# Editing a minibinder against SecB

The target was the preprotein translocase subunit SecB from Mycoplasmatota, possibly a single domain of it.

Target sequence: MEQKQNIQIRLLGYTVDKISFIANKSFDFKANPKIKMTPKFDREITKIDEQTFIMSLSISFDHPENNIPFFMDVQVSGKFIFTDWETDKFYRIAKSHATSVLYPYVRALVTTVTANANVPPYILPIMNSNILFKDKATR

The site comprised helical target residues from H97 to A115, loop residues from V119 to N128, and S129 in a helix. The minibinder had 82 residues and began without a reliably modelled binding position.

Starting sequence: DFDDEEFSFDDPDALENSPLGRRLDELIQEAMAEGGPKANQFVARALERFAQALFDPDGEDAERRLSLIIQELEDFLERIRQ

A model of the two together, with the target as the first chain:
Amino acid sequence: MEQKQNIQIRLLGYTVDKISFIANKSFDFKANPKIKMTPKFDREITKIDEQTFIMSLSISFDHPENNIPFFMDVQVSGKFIFTDWETDKFYRIAKSHATSVLYPYVRALVTTVTANANVPPYILPIMNSNILFKDKATR
Amino acid sequence: DFDDEEFSFDDPDALENSPLGRRLDELIQEAMAEGGPKANQFVARALERFAQALFDPDGEDAERRLSLIIQELEDFLERIRQ
């Protein structure tokens, strides 16, 4: 018996809300042969109506005092429709599924921006348990 | 209670953590290790196509599209390593 099949969550569309990239011109690659980039992940979900919500995912490298080759901030939002919003269990499942759908877009975007910026490209890992999106308060 | 404990995605049934998803990640790491603008752009395009495959509501097309991306990455790596 597979009760998960009764939950229908569909991406209606997505937008890139923000791309910010700033090269760190003072970064010394010779003095820093190993570069550690530690992204911050944020997530926000907004209920639109009884059947729709928006999921926003953000990633940032925004520690100006860190000696890193670039600073970047990316936000993507997706609009989702679902058939069963009313259960608390469904809400957590919907949040997880929507994040899984949007994360690959954020991953691709980060890779595209850094690959075209003539910096060592940065690629986010595939989705795993070490990636913790910090949920922002929702209305 | 705060939402910070919402699960990360170690779900083995998620496409990214499936055998196909793990294979894609291996190939991406290999291509990035080769370096250079062609490898970087190929990886970025592969990730974009994977994200678009997840947009497909049928799900079964996502696995088929992922398999195609994997084959293309394998062919690309074979060519640049000659």
């Amino acid at each position: 018996m597979e009760q998960k099949q009764n939950i229908q969550i569909r991406l209606l569309g997505y937008t890139v809300d923000k791309i910010s990239f700033i090269a760190n011109k003072s970064f010394d690659f010779k003095a820093n042969p190993k570069i550690k980039m530690t992204p911050k992940f944020d997530r926000e979900i907004t209920k639109i109506d009884e059947q729709t919500f928006i999921m926003s995912l953000s990633i940032s490298f925004d520690h100006p005092e860190n000696n890193i080759p670039f600073f970047m901030d990316v936000q993507v939002s997706g609009k989702f429709i679902f058939t069963d919003w009313e259960t608390d269990k469904f809400y957590r499942i919907a949040k997880s599924h929507a994040t899984s759908v949007l994360y690959p877009y954020v991953r691709a975007l980060v890779t595209t921006v850094t690959a075209n910026a003539n910096v060592p490209p940065y690629i986010l890992p595939i989705m795993n348990s070490n990636i913790l999106f910090k949920d922002k308060a929702t209305r | 209670d705060f939402d910070d404990e919402e699960f990360s995605f170690d779900d083995p049934d998620a496409l990214e953590n499936s055998p196909l998803g793990r294979r894609l990640d291996e190939l991406i790491q290999e291509a990035m290790a080769e370096g250079g603008p062609k490898a970087n752009q190929f990886v970025a395009r592969a990730l974009e196509r994977f994200a678009q495959a997840l947009f497909d509501p049928d799900g079964e097309d996502a696995e088929r599209r992922l398999s195609l991306i994997i084959q293309e990455l394998e062919d690309f790596l074979e060519r640049i390593r000659q």

All structures and outcomes here were computed, and none was measured.

## Round 1: E16→F and Q29→H

Against the target, E16→F with Q29→H made for a worse predicted binder than the start. The edits replaced a loop acid with an aromatic ring and a helix 1 amide with an imidazole. Neither design could be placed reliably, so contacts offered no explanation. The start remained the current lead.

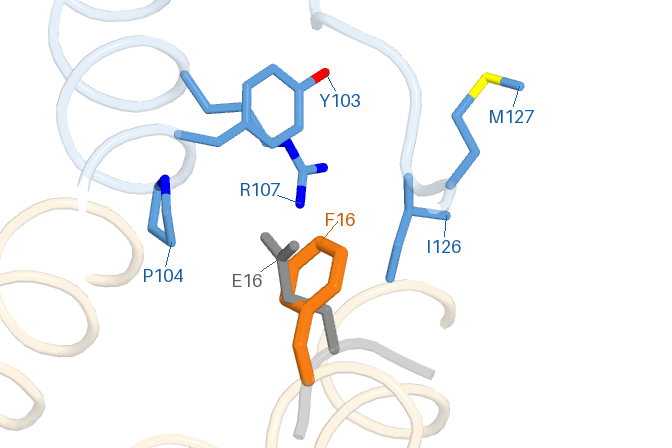
E16→F is shown with target Y103, P104, R107 and I126, with the old side chain gray, the new one orange and target residues blue. Dashes in these pictures mark polar contacts in a single prediction; the text counts only contacts that most of the models share.

## Round 2: L54→V and F55→T

Predicted affinity after L54→V and F55→T stood above that of the current lead. The binder now had a defined position, with V54 against target P104 and T55 against target Y105. Smaller side chains may have let helix 2 settle onto those rings, although neither edit was tested alone. Both were kept.

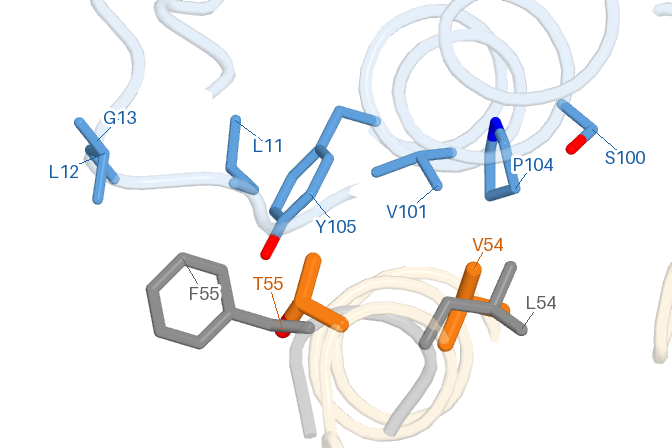
L54→V and F55→T are shown with target V101, P104 and Y105.

## Round 3: F2→Y and E16→F

With F2→Y and E16→F in place, the binder was predicted to underperform the current lead. F2 had no persistent target contact, but E16 had formed a salt bridge with target R107, packed against I126 and M127, and hydrogen-bonded to the M127 backbone. Phenylalanine could supply neither polar interaction, which may explain why the binding position became uncertain. Both edits were dropped.

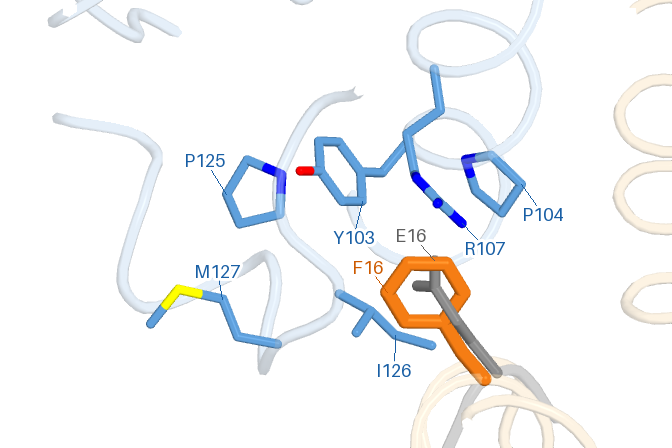
E16→F is shown with target R107, I126 and M127.

## Round 4: E16→F and L47→E

Grafting E16→F and L47→E onto the current lead greatly improved its predicted grip, and both were kept. F16 gave up the glutamate's polar bonds and lay against target Y103, P104, R107 and I126. In helix 2, E47 retained leucine's packing against target R107, A108 and T111, adding a salt bridge to R107 and a hydrogen bond to T111. The edits plausibly cooperated, with E47 taking over the charge pairing as F16 covered a largely nonpolar patch.

The binder also shifted. D13 engaged target S100 and S129, and N17 reached target M127, while binder I28, N40 and A44 lost packing against target I123, P121 and T111, respectively.

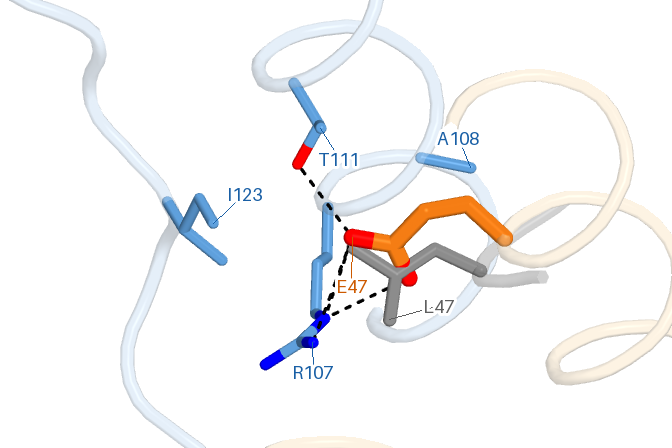
L47→E is shown with target R107, A108 and T111.

## Round 5: V43→I and A51→K

Predicted binding moved downward with V43→I and A51→K, and neither was kept. Position 43 only grazed target T111 in either form, and K51, like alanine, lay against target P104 and Y105. The long, charged lysine may have fitted poorly there. Binder N40 gained a hydrogen bond to target N116 and V54 reached target V101, but the D13 bond to target S129 was lost, as was packing by A44 on target T112 and T55 on V101.

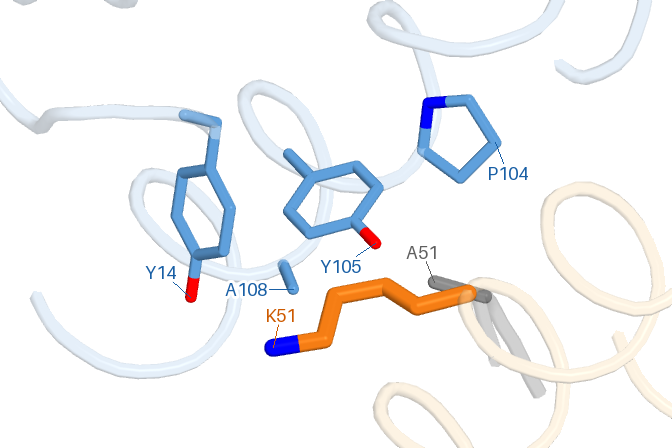
A51→K is shown with target P104, Y105 and A108.

## Round 6: F7→Y and R22→E

Against the target, F7→Y with R22→E made for an essentially unchanged predicted binder. In the loop, F7 had rested against target K89, F90 and I93, whereas Y7 kept only I93. E22 packed against target I126, which arginine had merely brushed. These changes may have offset each other, or mattered little. The current lead stood.

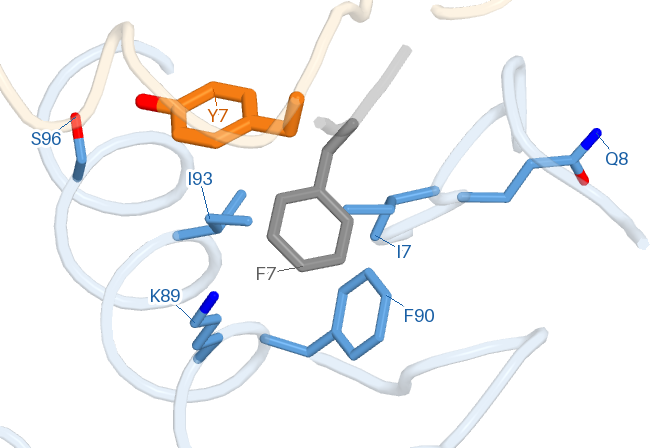
F7→Y is shown with target K89, F90 and I93.

## Round 7: E47→I and A51→P

Predicted affinity after E47→I and A51→P stood far below that of the current lead, and the binder could no longer be placed reliably. Isoleucine removed the carboxylate that had engaged target R107 and T111. Proline, lacking a backbone amide hydrogen, probably distorted helix 2 where A51 had met target P104 and Y105. Either could have sufficed, and both were discarded.

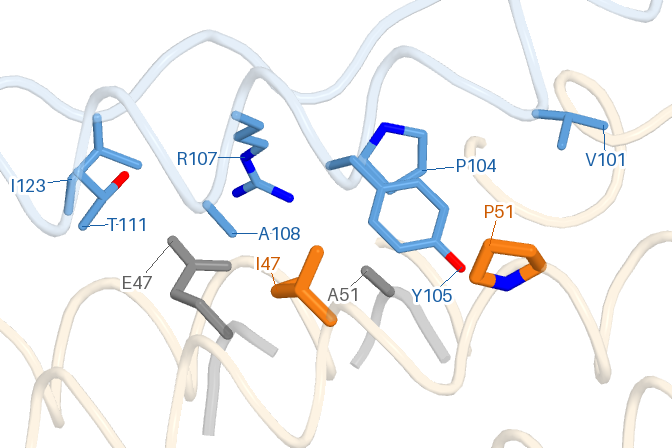
E47→I and A51→P are shown with target P104, Y105, R107 and T111.

## Round 8: N40→W and E48→V

With N40→W and E48→V in place, the binder was predicted to roughly match the current lead, which was retained. W40 preserved packing against target A115 but lacked asparagine's hydrogen bond to its backbone. Position 48 only skimmed target A108 before and after. Binder M32 lost contact with target T111, and T55 with target Y105. The added nonpolar surface apparently brought no net benefit.

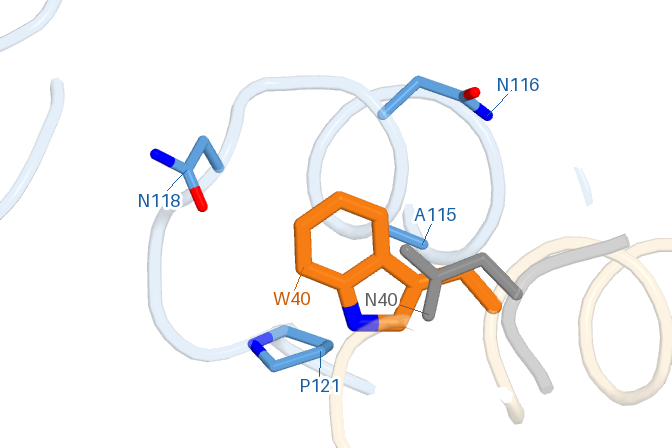
N40→W is shown with target A115, N116 and P121.

## Round 9: E48→Q and F50→R

Grafting E48→Q and F50→R onto the current lead greatly loosened its predicted grip and left its position unresolved. E48 had little contact with target A108, whereas F50 had packed against target I126. Arginine was the likelier cause, since it replaced a hydrophobic ring and brought positive charge near target R107. Neither edit was kept.

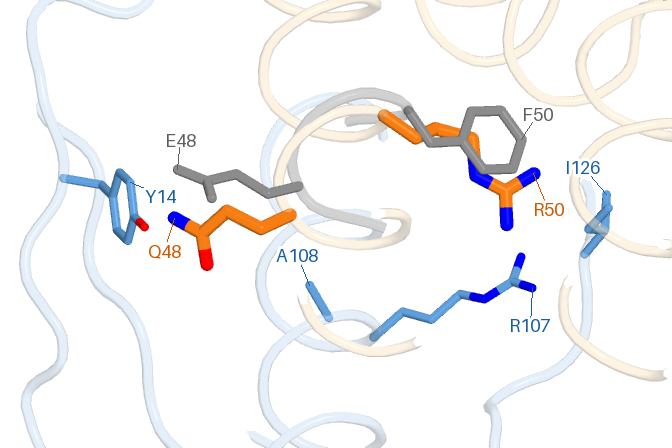
E48→Q and F50→R are shown with target R107, A108 and I126.

## Round 10: F9→Y, D13→E and E47→Q

Predicted binding fell steeply with F9→Y, D13→E and E47→Q, and no dependable placement remained. F9 had packed against target I93 and H97, and D13 had hydrogen-bonded to target S100 and S129. Glutamine kept the shape of E47 but could not form its salt bridge with target R107. That loss was a plausible, though not isolated, cause. The set was dropped.

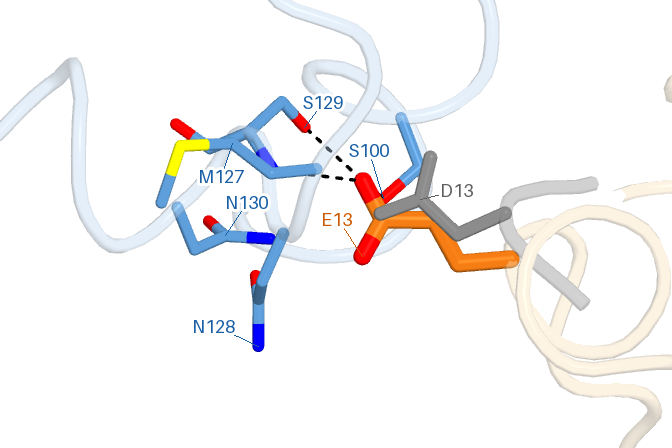
D13→E is shown with target S100, N128 and S129.

## Round 11: F50→N, Q52→Y and V54→D

Against the target, F50→N, Q52→Y and V54→D made for a far worse predicted binder with no settled position. F50, Q52 and V54 had packed against target I126, Y105 and P104, respectively. Asparagine and aspartate put polar groups against nonpolar partners, probably at a cost in desolvation, while tyrosine added bulk. None was kept.

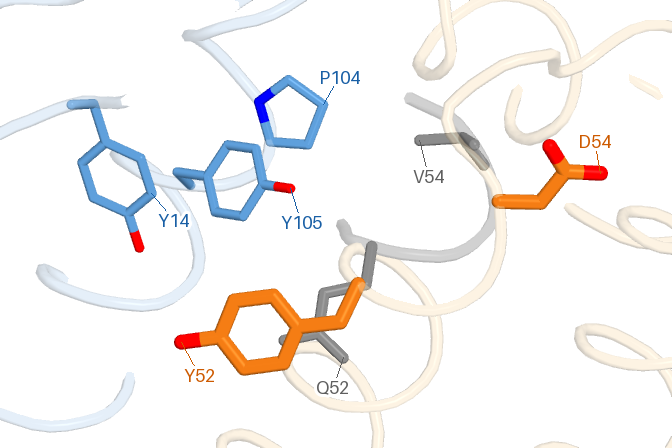
Q52→Y and V54→D are shown with target Y14, P104 and Y105, with the variant laid onto the earlier design's pose.

## Round 12: S8→G and I28→S

Predicted affinity after S8→G and I28→S stood below that of the current lead, so both were dropped. Loop position 8 had no lasting target contact in either form. I28 had lightly touched target R107 and I123, and S28 grazed only I123. Binder Q41 gained a hydrogen bond to target N116, but E47 lost its bond to target T111. The isoleucine may have helped support the neighbouring interface.

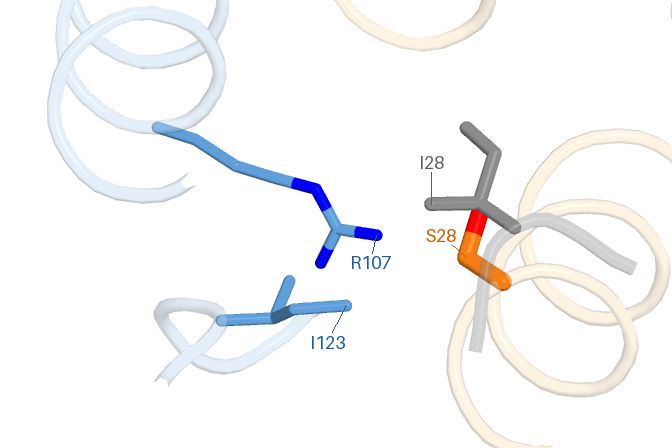
I28→S is shown with target R107 and I123.

## Round 13: F7→M, E47→A and F50→K

With F7→M, E47→A and F50→K in place, the binder was predicted to fall far short of the current lead, and its placement became uncertain. The edits removed the ring against target K89, F90 and I93, the acid bonded to target R107 and T111, and the ring against target I126. The result fitted earlier losses involving positions 47 and 50 without separating them. The set was discarded.

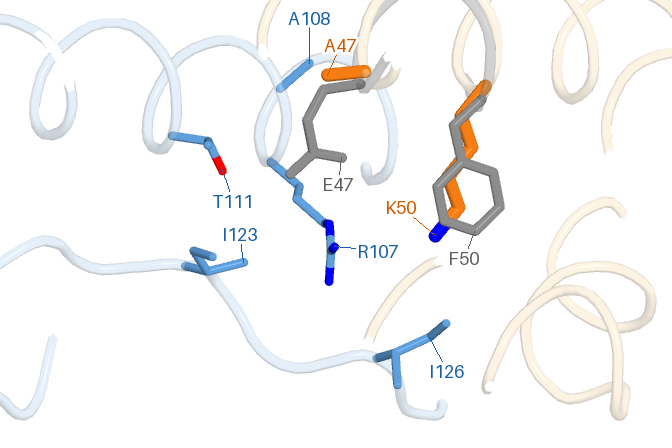
E47→A and F50→K are shown with target R107, T111 and I126, with the variant laid onto the earlier design's pose.

## Round 14: D1→K, R22→E and E47→W

Grafting D1→K, R22→E and E47→W onto the current lead sharply weakened its predicted grip and left no reliable placement. D1 and R22 had only brushed target R92 and I126, respectively, and R22→E had been tolerated in round 6. Tryptophan was therefore the likeliest cause, putting a bulky neutral ring where E47 had paired with target R107. None was kept.

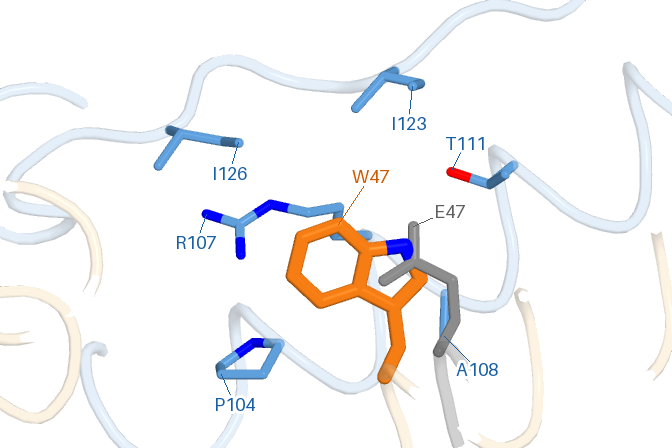
E47→W is shown with target R107, A108 and T111.

## Round 15: D13→E and M32→R

Predicted binding moved upward with D13→E and M32→R, and both were kept. E13 lost aspartate's hydrogen bond to target S100 but still packed there, retained its bonds to S129, and added packing against N128 and S129. In helix 1, R32 preserved methionine's contacts with target A115, P121 and I123, gave up T111, and hydrogen-bonded to the backbone of T114 and V119. Arginine plausibly suited this spot because its stem could pack while its tip reached backbone carbonyls.

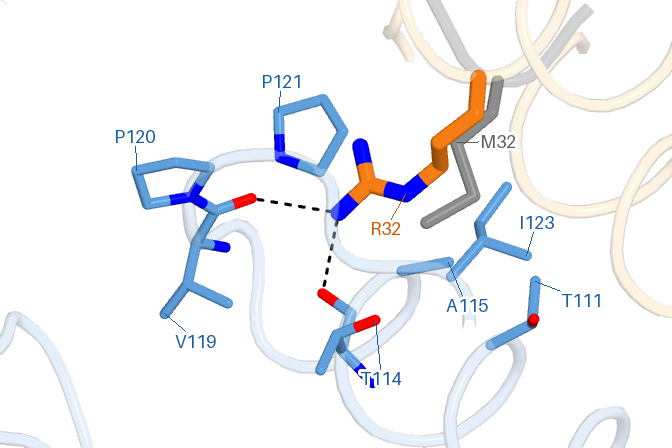
M32→R is shown with target T114, A115, V119, P121 and I123.

## Round 16: Q29→H, F42→L and A44→V

Against the target, Q29→H, F42→L and A44→V made for a better predicted binder, which became the current lead. Position 29 still packed against target I123 and position 44 against target T112, while position 42 stayed off the interface. Binder E13 lost its packing against target S129. Valine may have filled the space beside T112 better, but the contacts did not explain the gain.

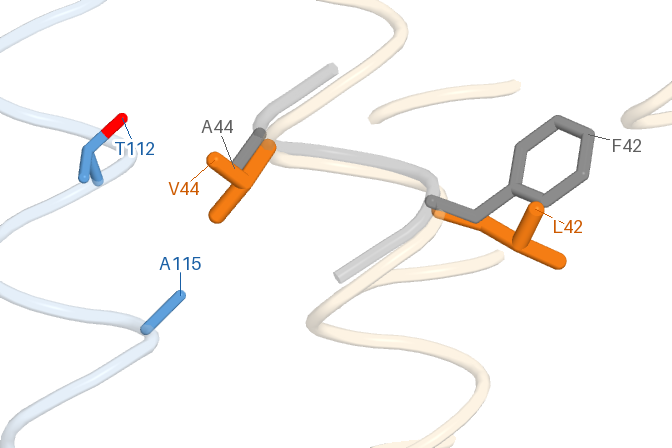
A44→V and F42→L are shown with target T112 and A115.

## Round 17: F7→Y and E13→S

Predicted affinity after F7→Y and E13→S stood about level with that of the current lead, which was retained. F7 no longer had a steady contact, whereas Y7 reached target I7, T87 and I93. The shorter S13 lost the hydrogen bonds to target S129 and hardly met S100. Binder N17 and R22 also lost packing against target M127 and I126, respectively. The tyrosine's contacts may have compensated.

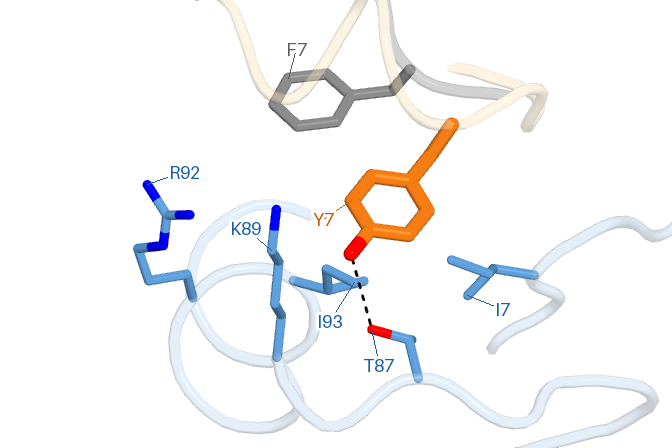
F7→Y is shown with target I7, T87 and I93.

## Round 18: V43→I and E78→R

With V43→I and E78→R in place, the binder was predicted to underperform the current lead by a wide margin. Position 43 again only grazed target T111, and position 78 in helix 3 made no steady contact in either form. Elsewhere, binder R32 exchanged its backbone bond to target T114 for one to P121 and lost packing against A115. Binder I28 gained packing against target I123, while R22 left target I126. The effect was presumably indirect, and both edits were dropped.

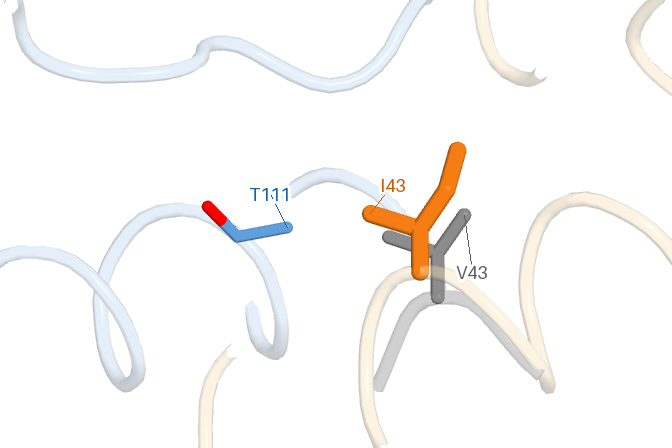
V43→I is shown with target T111.

## The resulting design

The best design came from round 16 and carried D13→E, E16→F, Q29→H, M32→R, F42→L, A44→V, L47→E, L54→V and F55→T. It was predicted to bind far better than the start, with a confidently modelled interface.

Final sequence: DFDDEEFSFDDPEALFNSPLGRRLDELIHEARAEGGPKANQLVVRAEERFAQAVTDPDGEDAERRLSLIIQELEDFLERIRQ

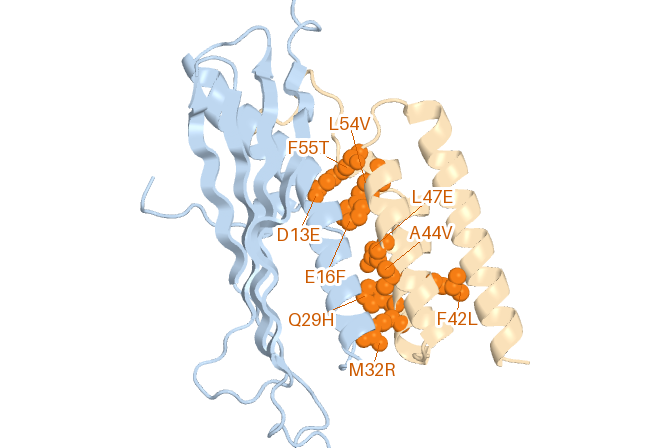
The final complex is shown with the target pale blue, the binder pale orange and side chains that differ from the start as orange spheres.

## What SecB wants from a binder

The predictions favored an acid at binder position 47, paired with target R107 and hydrogen-bonded to T111, alongside an aromatic ring at 16 against target Y103, P104, R107 and I126. Binder D25 also formed a salt bridge with R107. Along helix 2, they favored compact side chains: V44 against target T112, and A51, V54 and T55 over target P104 and Y105.

The target's loop was met by hydrogen bonds from binder R32 to the V119 backbone and from N17 to the M127 backbone, and by packing from H29 on I123 and R22 on I126. At the margins, binder P12 rested against target H97, S100 and V101, while E13 bonded to target S129 and N40 to the target A115 backbone. Positions 13, 22 and 40 appeared tolerant of change.

The predictions disfavored every variant that removed E47, replaced F50 with a polar or charged residue, put lysine or proline at 51, or carried aspartate at 54 or isoleucine at 43. Because edits came in groups, these preferences remained inferences.